Q: The target is an HTH gntR-type domain-containing protein from Streptomycetaceae: MNIDRSVPVWPQVADELRRRLDAGRYAAGERFPGTVDIAAEFKVSQSTAQKAVVALRKEGLLYTVLGQGSFVAEK

The starting antibody Fv, with chains H: and L: each numbered sequentially, is: VH: QVQLVQSGAEVKKPGASVKVSCKASGYTFILFAIHWVRQAPGQGLEWMGYIGILKAITKYNEKFRGKATMTSDTSASTAYMELSSLRSDDTAVYYCARRDKTDFAFRYWGQGTTVTVSS VL: DIVMTQSPSTLSASVGDRVTITCKASQDIEKVLAWYQQKPGKAPKLLISDASKLQSGVPSRFSGSGSGTEFTLTISSLQPDDFATYFCQQYYKTPRTFGQGTKLEIK

Predicted starting complex, target first:
Amino acid sequence: MNIDRSVPVWPQVADELRRRLDAGRYAAGERFPGTVDIAAEFKVSQSTAQKAVVALRKEGLLYTVLGQGSFVAEK
Amino acid sequence: QVQLVQSGAEVKKPGASVKVSCKASGYTFILFAIHWVRQAPGQGLEWMGYIGILKAITKYNEKFRGKATMTSDTSASTAYMELSSLRSDDTAVYYCARRDKTDFAFRYWGQGTTVTVSS
Amino acid sequence: DIVMTQSPSTLSASVGDRVTITCKASQDIEKVLAWYQQKPGKAPKLLISDASKLQSGVPSRFSGSGSGTEFTLTISSLQPDDFATYFCQQYYKTPRTFGQGTKLEIK
Repeated sequence: MNIDRSVPVWPQVADELRRRLDAGRYAAGERFPGTVDIAAEFKVSQSTAQKAVVALRKEGLLYTVLGQGSFVAEK
Repeated sequence: QVQLVQSGAEVKKPGASVKVSCKASGYTFILFAIHWVRQAPGQGLEWMGYIGILKAITKYNEKFRGKATMTSDTSASTAYMELSSLRSDDTAVYYCARRDKTDFAFRYWGQGTTVTVSS
Repeated sequence: DIVMTQSPSTLSASVGDRVTITCKASQDIEKVLAWYQQKPGKAPKLLISDASKLQSGVPSRFSGSGSGTEFTLTISSLQPDDFATYFCQQYYKTPRTFGQGTKLEIK
């Protein structure tokens, strides 16, 4: 995936993660990658990764389990 | 360390059912789905589906919808797969598997459960 | 469903040989491909994830490459322990699918 750094980056990360979720790469009901792992994979800051994750959560694609992180929602 | 230990071999007659177990240890059971993979004698591997443990969410390969039922018992850290209306072509080794912590390939596998369906 | 096709189906080779096994996907799967080794009576063992990421404990003579629709597993200098069946798997989208396998036999 190629990120265009001349425009806001976090929506591009969110778009790619949404595409992966829609394809079924992540099993529903299991833990989603943490922001550290996302930041490392996409070569972005942790704050950028967190903005992407927050957006996916607001869309209902992820949910939080306290003390366990983000989990993949059932569609 | 992560381990998946499956129940023992089964010999069944056509029309019967069988329930294979997969006991997990070495990690927090609710964090990862358990996948099931079939291997018929002398054949390749077929992904059958998964169960997401926390909310008991299942996804089946359409080929096995109606044949397989995946469940879990969180208190026992055990996943199950039941095969119904067994036929001779259900004879196979059945594996449970879990993804790696950071990527999505199957890092951990049970030892396999042989199910033999014969008259 | 994404069809994964391996070649060759059977490969005969000698200790010390360089061996290449190929896997073709019926559509673009980026690099979302794993390689497994399976010995008789045993569960598959993950060798490589994401086309080229060598797993911990797997000898460095194993390597993977490719993206899109064509992928290779290479064993640079075959050892006696490497005679087994090898499977590729895509996990780009559901359902996950495996290649039919390549049996690597001693010549």

Every structure and binding outcome discussed here is computed rather than measured.

Is the L:Thr94Gln mutant expected to keep, gain or lose binding?

A: It is likely to keep it. Both residues at this CDR-L3 position hydrogen-bond to the backbone of target Ala23 and Gly24. Glutamine also rests against Gly24, to no evident benefit, so the starting design remains the current lead.

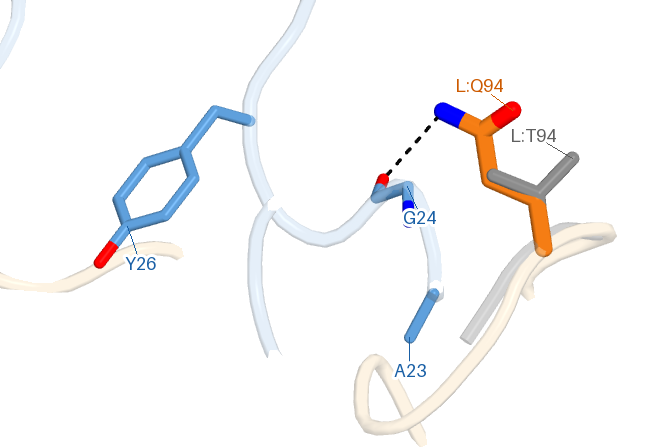
L:Thr94Gln beside target Ala23, Gly24 and Tyr26, with the old side chain gray, the new one orange and target residues blue. In every panel, a dashed line is a polar contact in that particular model; the text counts only contacts that most of the models share.

Q: Does H:Tyr50Met retain, exceed or fall short of the current lead's binding?

A: It is predicted to fall short. In CDR-H2, tyrosine lies against target Ala27 and hydrogen-bonds to the backbone of Ala28. Methionine keeps only the packing, and backbone hydrogen bonds from H:Leu31 to target Arg31 and from L:Tyr92 to target Arg25 also disappear. A polar link to this target loop may help seat the antibody.

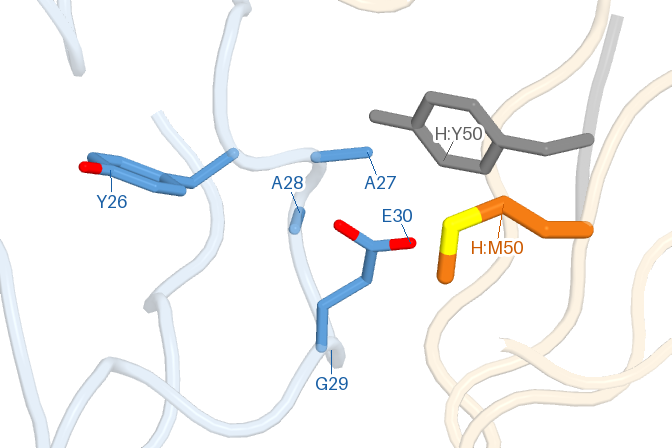
H:Tyr50Met beside target Tyr26 through Glu30.

Q: Does L:Val32Ile sacrifice binding strength?

A: No, predicted strength is preserved. This CDR-L1 valine only grazes target Arg25, and isoleucine does the same despite its extra carbon. Valine stays.

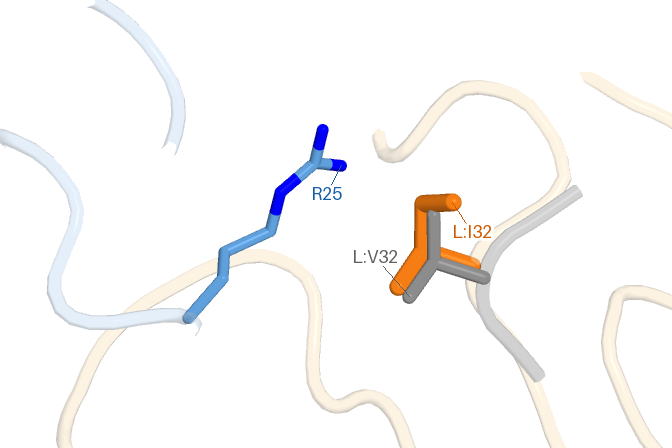
L:Val32Ile near target Arg25.

Q: How would you characterise the effect of H:Leu31Phe?

A: Favourable: modelled binding improves, and this mutant becomes the current lead. Both CDR-H1 residues share a backbone hydrogen bond with target Arg31 and nestle against Arg31, Gln68 and Phe71. A broad aromatic ring plausibly fills that surface better. The gain comes even though H:Phe104 loses contact with target Pro33, and L:Tyr92 with target Arg25.

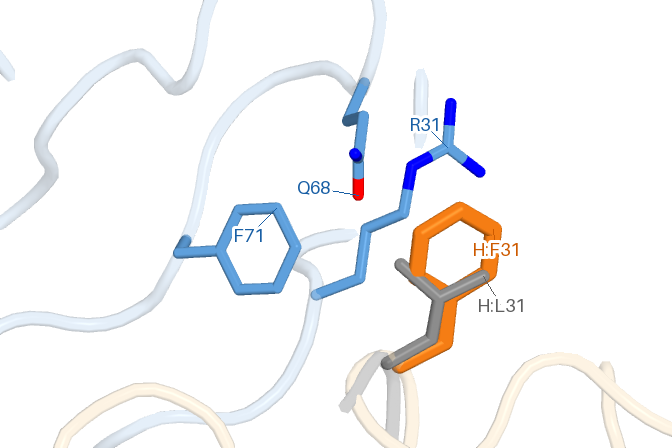
H:Leu31Phe with target Arg31, Gln68 and Phe71.

Q: Does L:Thr94Leu leave the target bound more firmly than the current lead does?

A: No, about as firmly, by prediction. Leucine keeps the backbone bond to target Ala23 but trades threonine's hydrogen bond to Gly24 for packing. Nearby, target Arg25 gains contact with H:Phe104 and loses its salt bridge to L:Glu30. These shifts may offset one another, and threonine stays.

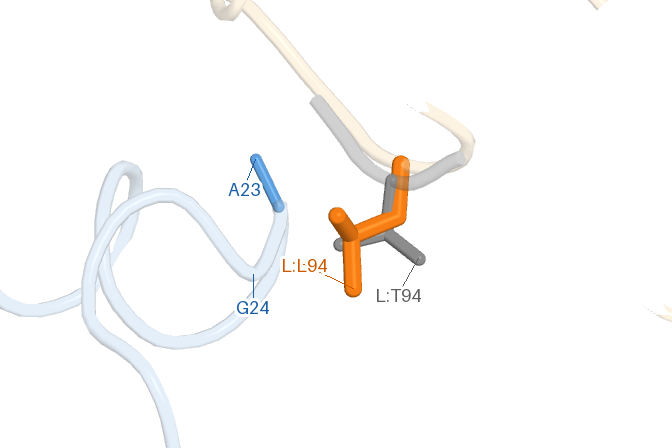
L:Thr94Leu beside target Ala23 and Gly24.

Q: Does H:Arg99His strengthen the antibody's hold?

A: Yes, it strengthens predicted binding and joins the current lead. The CDR-H3 arginine forms a salt bridge with target Glu30 and a hydrogen bond to the backbone of Arg31. Histidine gives up both, but hydrogen-bonds to Glu30 while still lying against it. H:Ala33 also gains packing with target Glu30, and H:Thr102 with target Asp37. The shorter side chain may let the surfaces settle together, outweighing the lost charge pair.

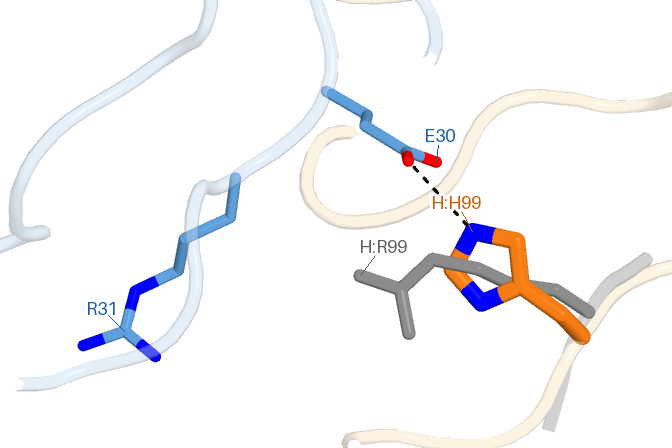
H:Arg99His with target Glu30 and Arg31.

Q: Should H:Lys101Asn keep, gain or lose binding?

A: It is expected to keep it. The CDR-H3 lysine forms a salt bridge with Asp37 on a target helix, whereas asparagine finds no lasting contact. That bridge may be worth little, as often happens when water competes for the charges. The current lead keeps lysine.

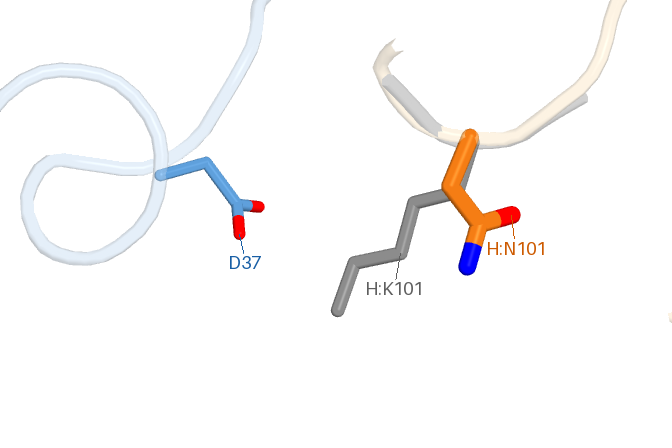
H:Lys101Asn near target Asp37.

Q: Does L:Tyr92Gln match, exceed or fall short of the current lead?

A: Its computed binding falls short. The CDR-L3 tyrosine hydrogen-bonds to target Arg19, while glutamine merely brushes Arg19, Ala23 and Arg25. The salt bridge from L:Glu30 to target Arg25 goes too. The cost may come from leaving this position without a firm hold on either arginine.

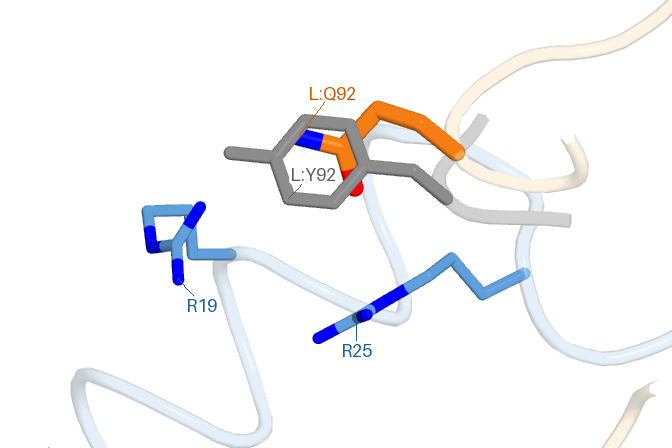
L:Tyr92Gln with target Arg19 and Arg25.

Q: Is any binding strength sacrificed with H:Leu54His?

A: No, predicted strength improves, and the replacement is carried forward. In CDR-H2, leucine sits against Tyr63 and Phe71 on the target's strands. Histidine keeps those contacts, reaches Val65 and hydrogen-bonds to Tyr63. Its backbone and that of H:Ile53 also bond to the backbone of target Gly29. The site appears to reward a side chain that combines packing with a polar group.

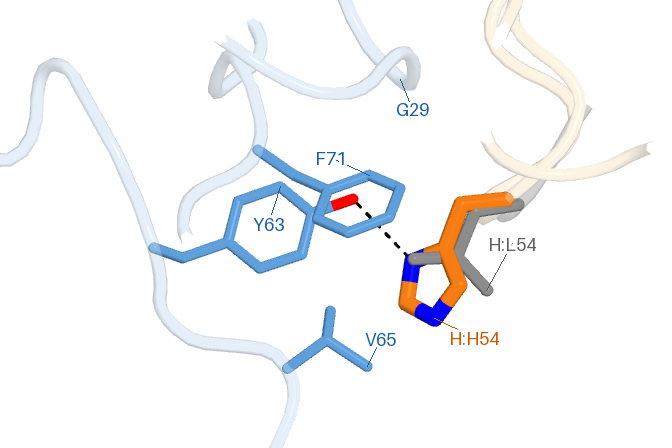
H:Leu54His among target Gly29, Tyr63, Val65 and Phe71.

Q: What effect does L:Tyr92Ser have on binding?

A: Neutral: modelled binding is essentially unaltered. Tyrosine in the current lead bonds to target Arg19 and leans on Arg25. Serine instead hydrogen-bonds to Arg25 through both backbone and side chain. Taken with the glutamine mutant, this suggests that a definite bond to one of the arginines matters more than the ring. Tyrosine stays.

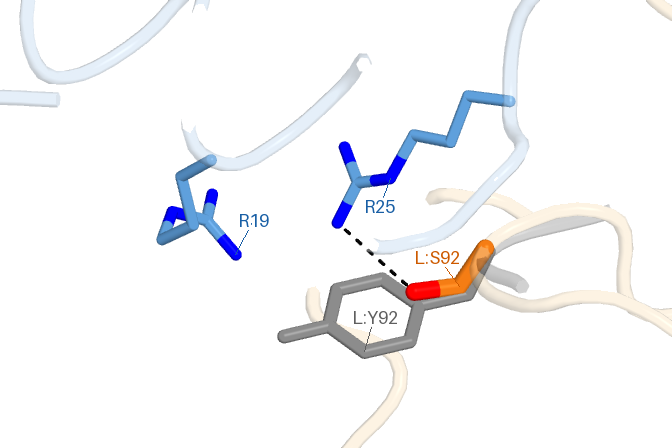
L:Tyr92Ser with target Arg19 and Arg25.

Q: Is the target held more firmly with H:Tyr50Arg?

A: No, about as firmly in the prediction, so tyrosine is retained. Arginine still rests on target Ala27 and bonds to the backbone of Gly24 instead of Ala28, while L:Val32 gains contact with target Arg25. Unlike methionine, it preserves a hydrogen bond to the loop, which may be why it is tolerated.

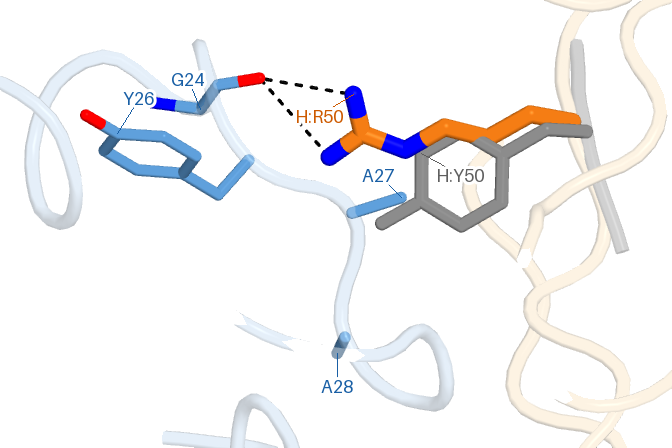
H:Tyr50Arg beside target Gly24, Tyr26, Ala27 and Ala28.

Q: Does H:Lys55Arg tighten the hold on the target?

A: No, computed binding stays roughly where it was. Both long, positively charged side chains lie against target Tyr63 from CDR-H2. An added contact between H:Ile57 and target Gly29 brings no clear advantage, and lysine stays.

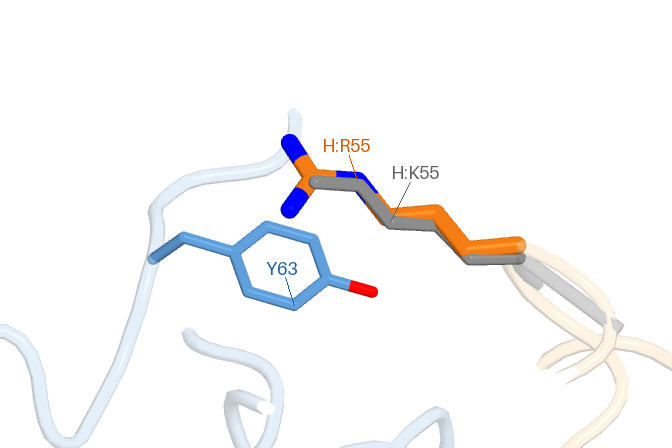
H:Lys55Arg beside target Tyr63.

Q: Would you expect L:Lys93Thr to keep, gain or lose binding?

A: It is predicted to keep it. The CDR-L3 lysine presses against Ala23 on a target helix, whereas threonine hydrogen-bonds to that residue's backbone. One modest contact seems to substitute for another, leaving the current lead unchanged.

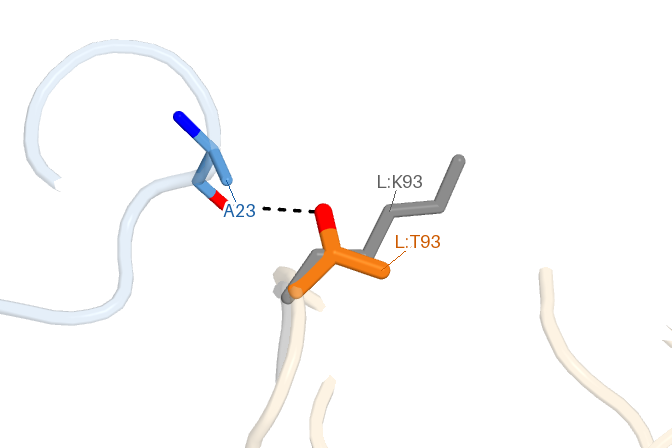
L:Lys93Thr beside target Ala23.

Q: Does L:Lys93Asp retain, exceed or fall short of the current lead's binding?

A: It falls short in the prediction. Aspartate hardly reaches target Ala23, offering neither lysine's packing nor threonine's hydrogen bond, and a new contact between L:Val32 and target Arg25 does not compensate. Placing a carboxylate at the interface without a partner may also be costly.

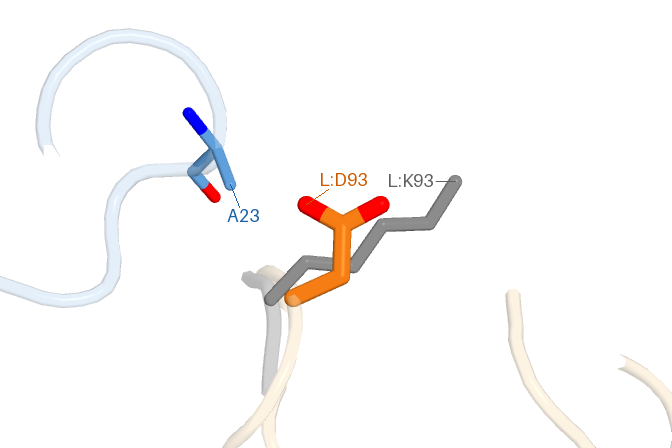
L:Lys93Asp beside target Ala23.

Q: Does H:Gly52Val give up binding strength?

A: Yes, the predicted loss is large. This CDR-H2 glycine only skims target Ala28 and Gly29. With valine, no reliable bound arrangement emerges, so there are no new contacts to explain the result. A branched side chain may crowd the target loop or disturb a backbone shape that glycine permits.

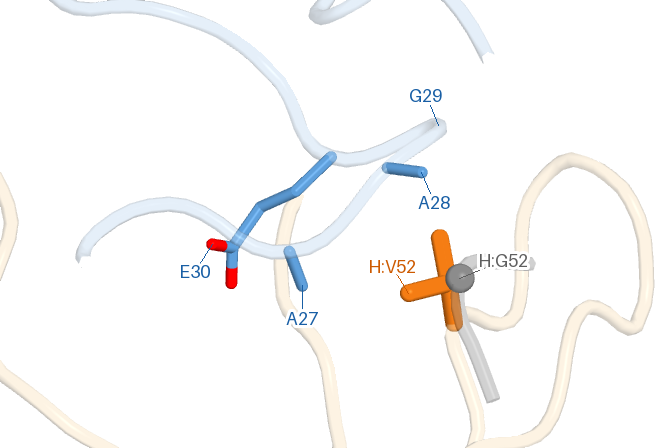
H:Gly52Val near target Ala27 through Glu30.

Q: How does H:His54Glu affect binding?

A: Neutrally: expected binding is about the same, and histidine stays. Glutamate reproduces the backbone bond to target Gly29, the hydrogen bond to Tyr63 and the packing against Tyr63, Val65 and Phe71. Histidine's advantage over leucine therefore probably reflects this pattern of contacts more than its aromatic ring.

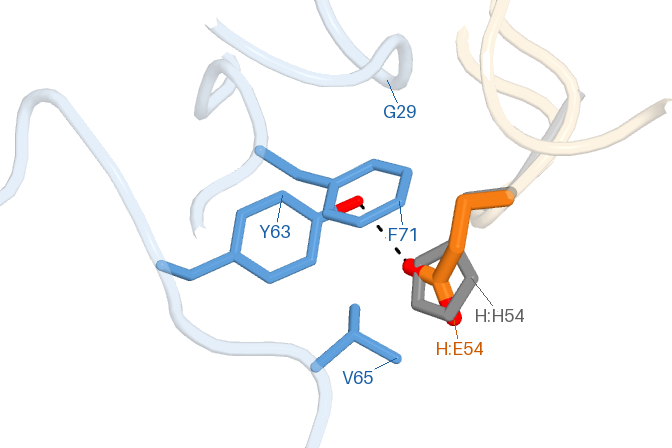
H:His54Glu among target Gly29, Tyr63, Val65 and Phe71.

Q: Which design ranks highest overall?

A: The one combining H:Leu31Phe, H:Arg99His and H:Leu54His. It is predicted to bind far better than the start, with a confidently modelled interface.

Its sequence is: VH: QVQLVQSGAEVKKPGASVKVSCKASGYTFIFFAIHWVRQAPGQGLEWMGYIGIHKAITKYNEKFRGKATMTSDTSASTAYMELSSLRSDDTAVYYCARHDKTDFAFRYWGQGTTVTVSS VL: DIVMTQSPSTLSASVGDRVTITCKASQDIEKVLAWYQQKPGKAPKLLISDASKLQSGVPSRFSGSGSGTEFTLTISSLQPDDFATYFCQQYYKTPRTFGQGTKLEIK

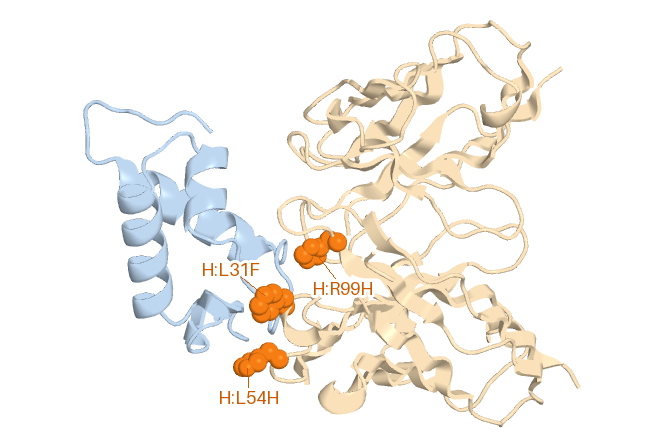
The final complex, with the target pale blue, the binder pale orange and the side chains that differ from the start as orange spheres.

Q: What does this target want from a binder?

A: The predictions favour a close heavy-chain fit around target Ala27 through Arg31 and the nearby strands. That means an aromatic ring at H:31 against target Arg31, Gln68 and Phe71, and histidine over arginine at H:99 facing target Glu30. At H:54, histidine or glutamate supplies both packing and a hydrogen bond to target Tyr63. At H:50, tyrosine or arginine provides a long side chain that bonds to the target backbone.

On the light chain, they favour tyrosine or serine at L:92, bonding to target Arg19 or Arg25, and lysine or threonine at L:93, engaging target Ala23. L:94 holds Ala23 through its backbone and tolerates glutamine or leucine, while L:32, H:55 and H:101 each accept the one replacement tried.

The predicted liabilities are methionine at H:50, glutamine at L:92 and aspartate at L:93, each of which gives up a contact without replacing it. Above all, the predictions favour keeping H:Gly52, where valine is the most damaging replacement even though glycine itself scarcely meets the target.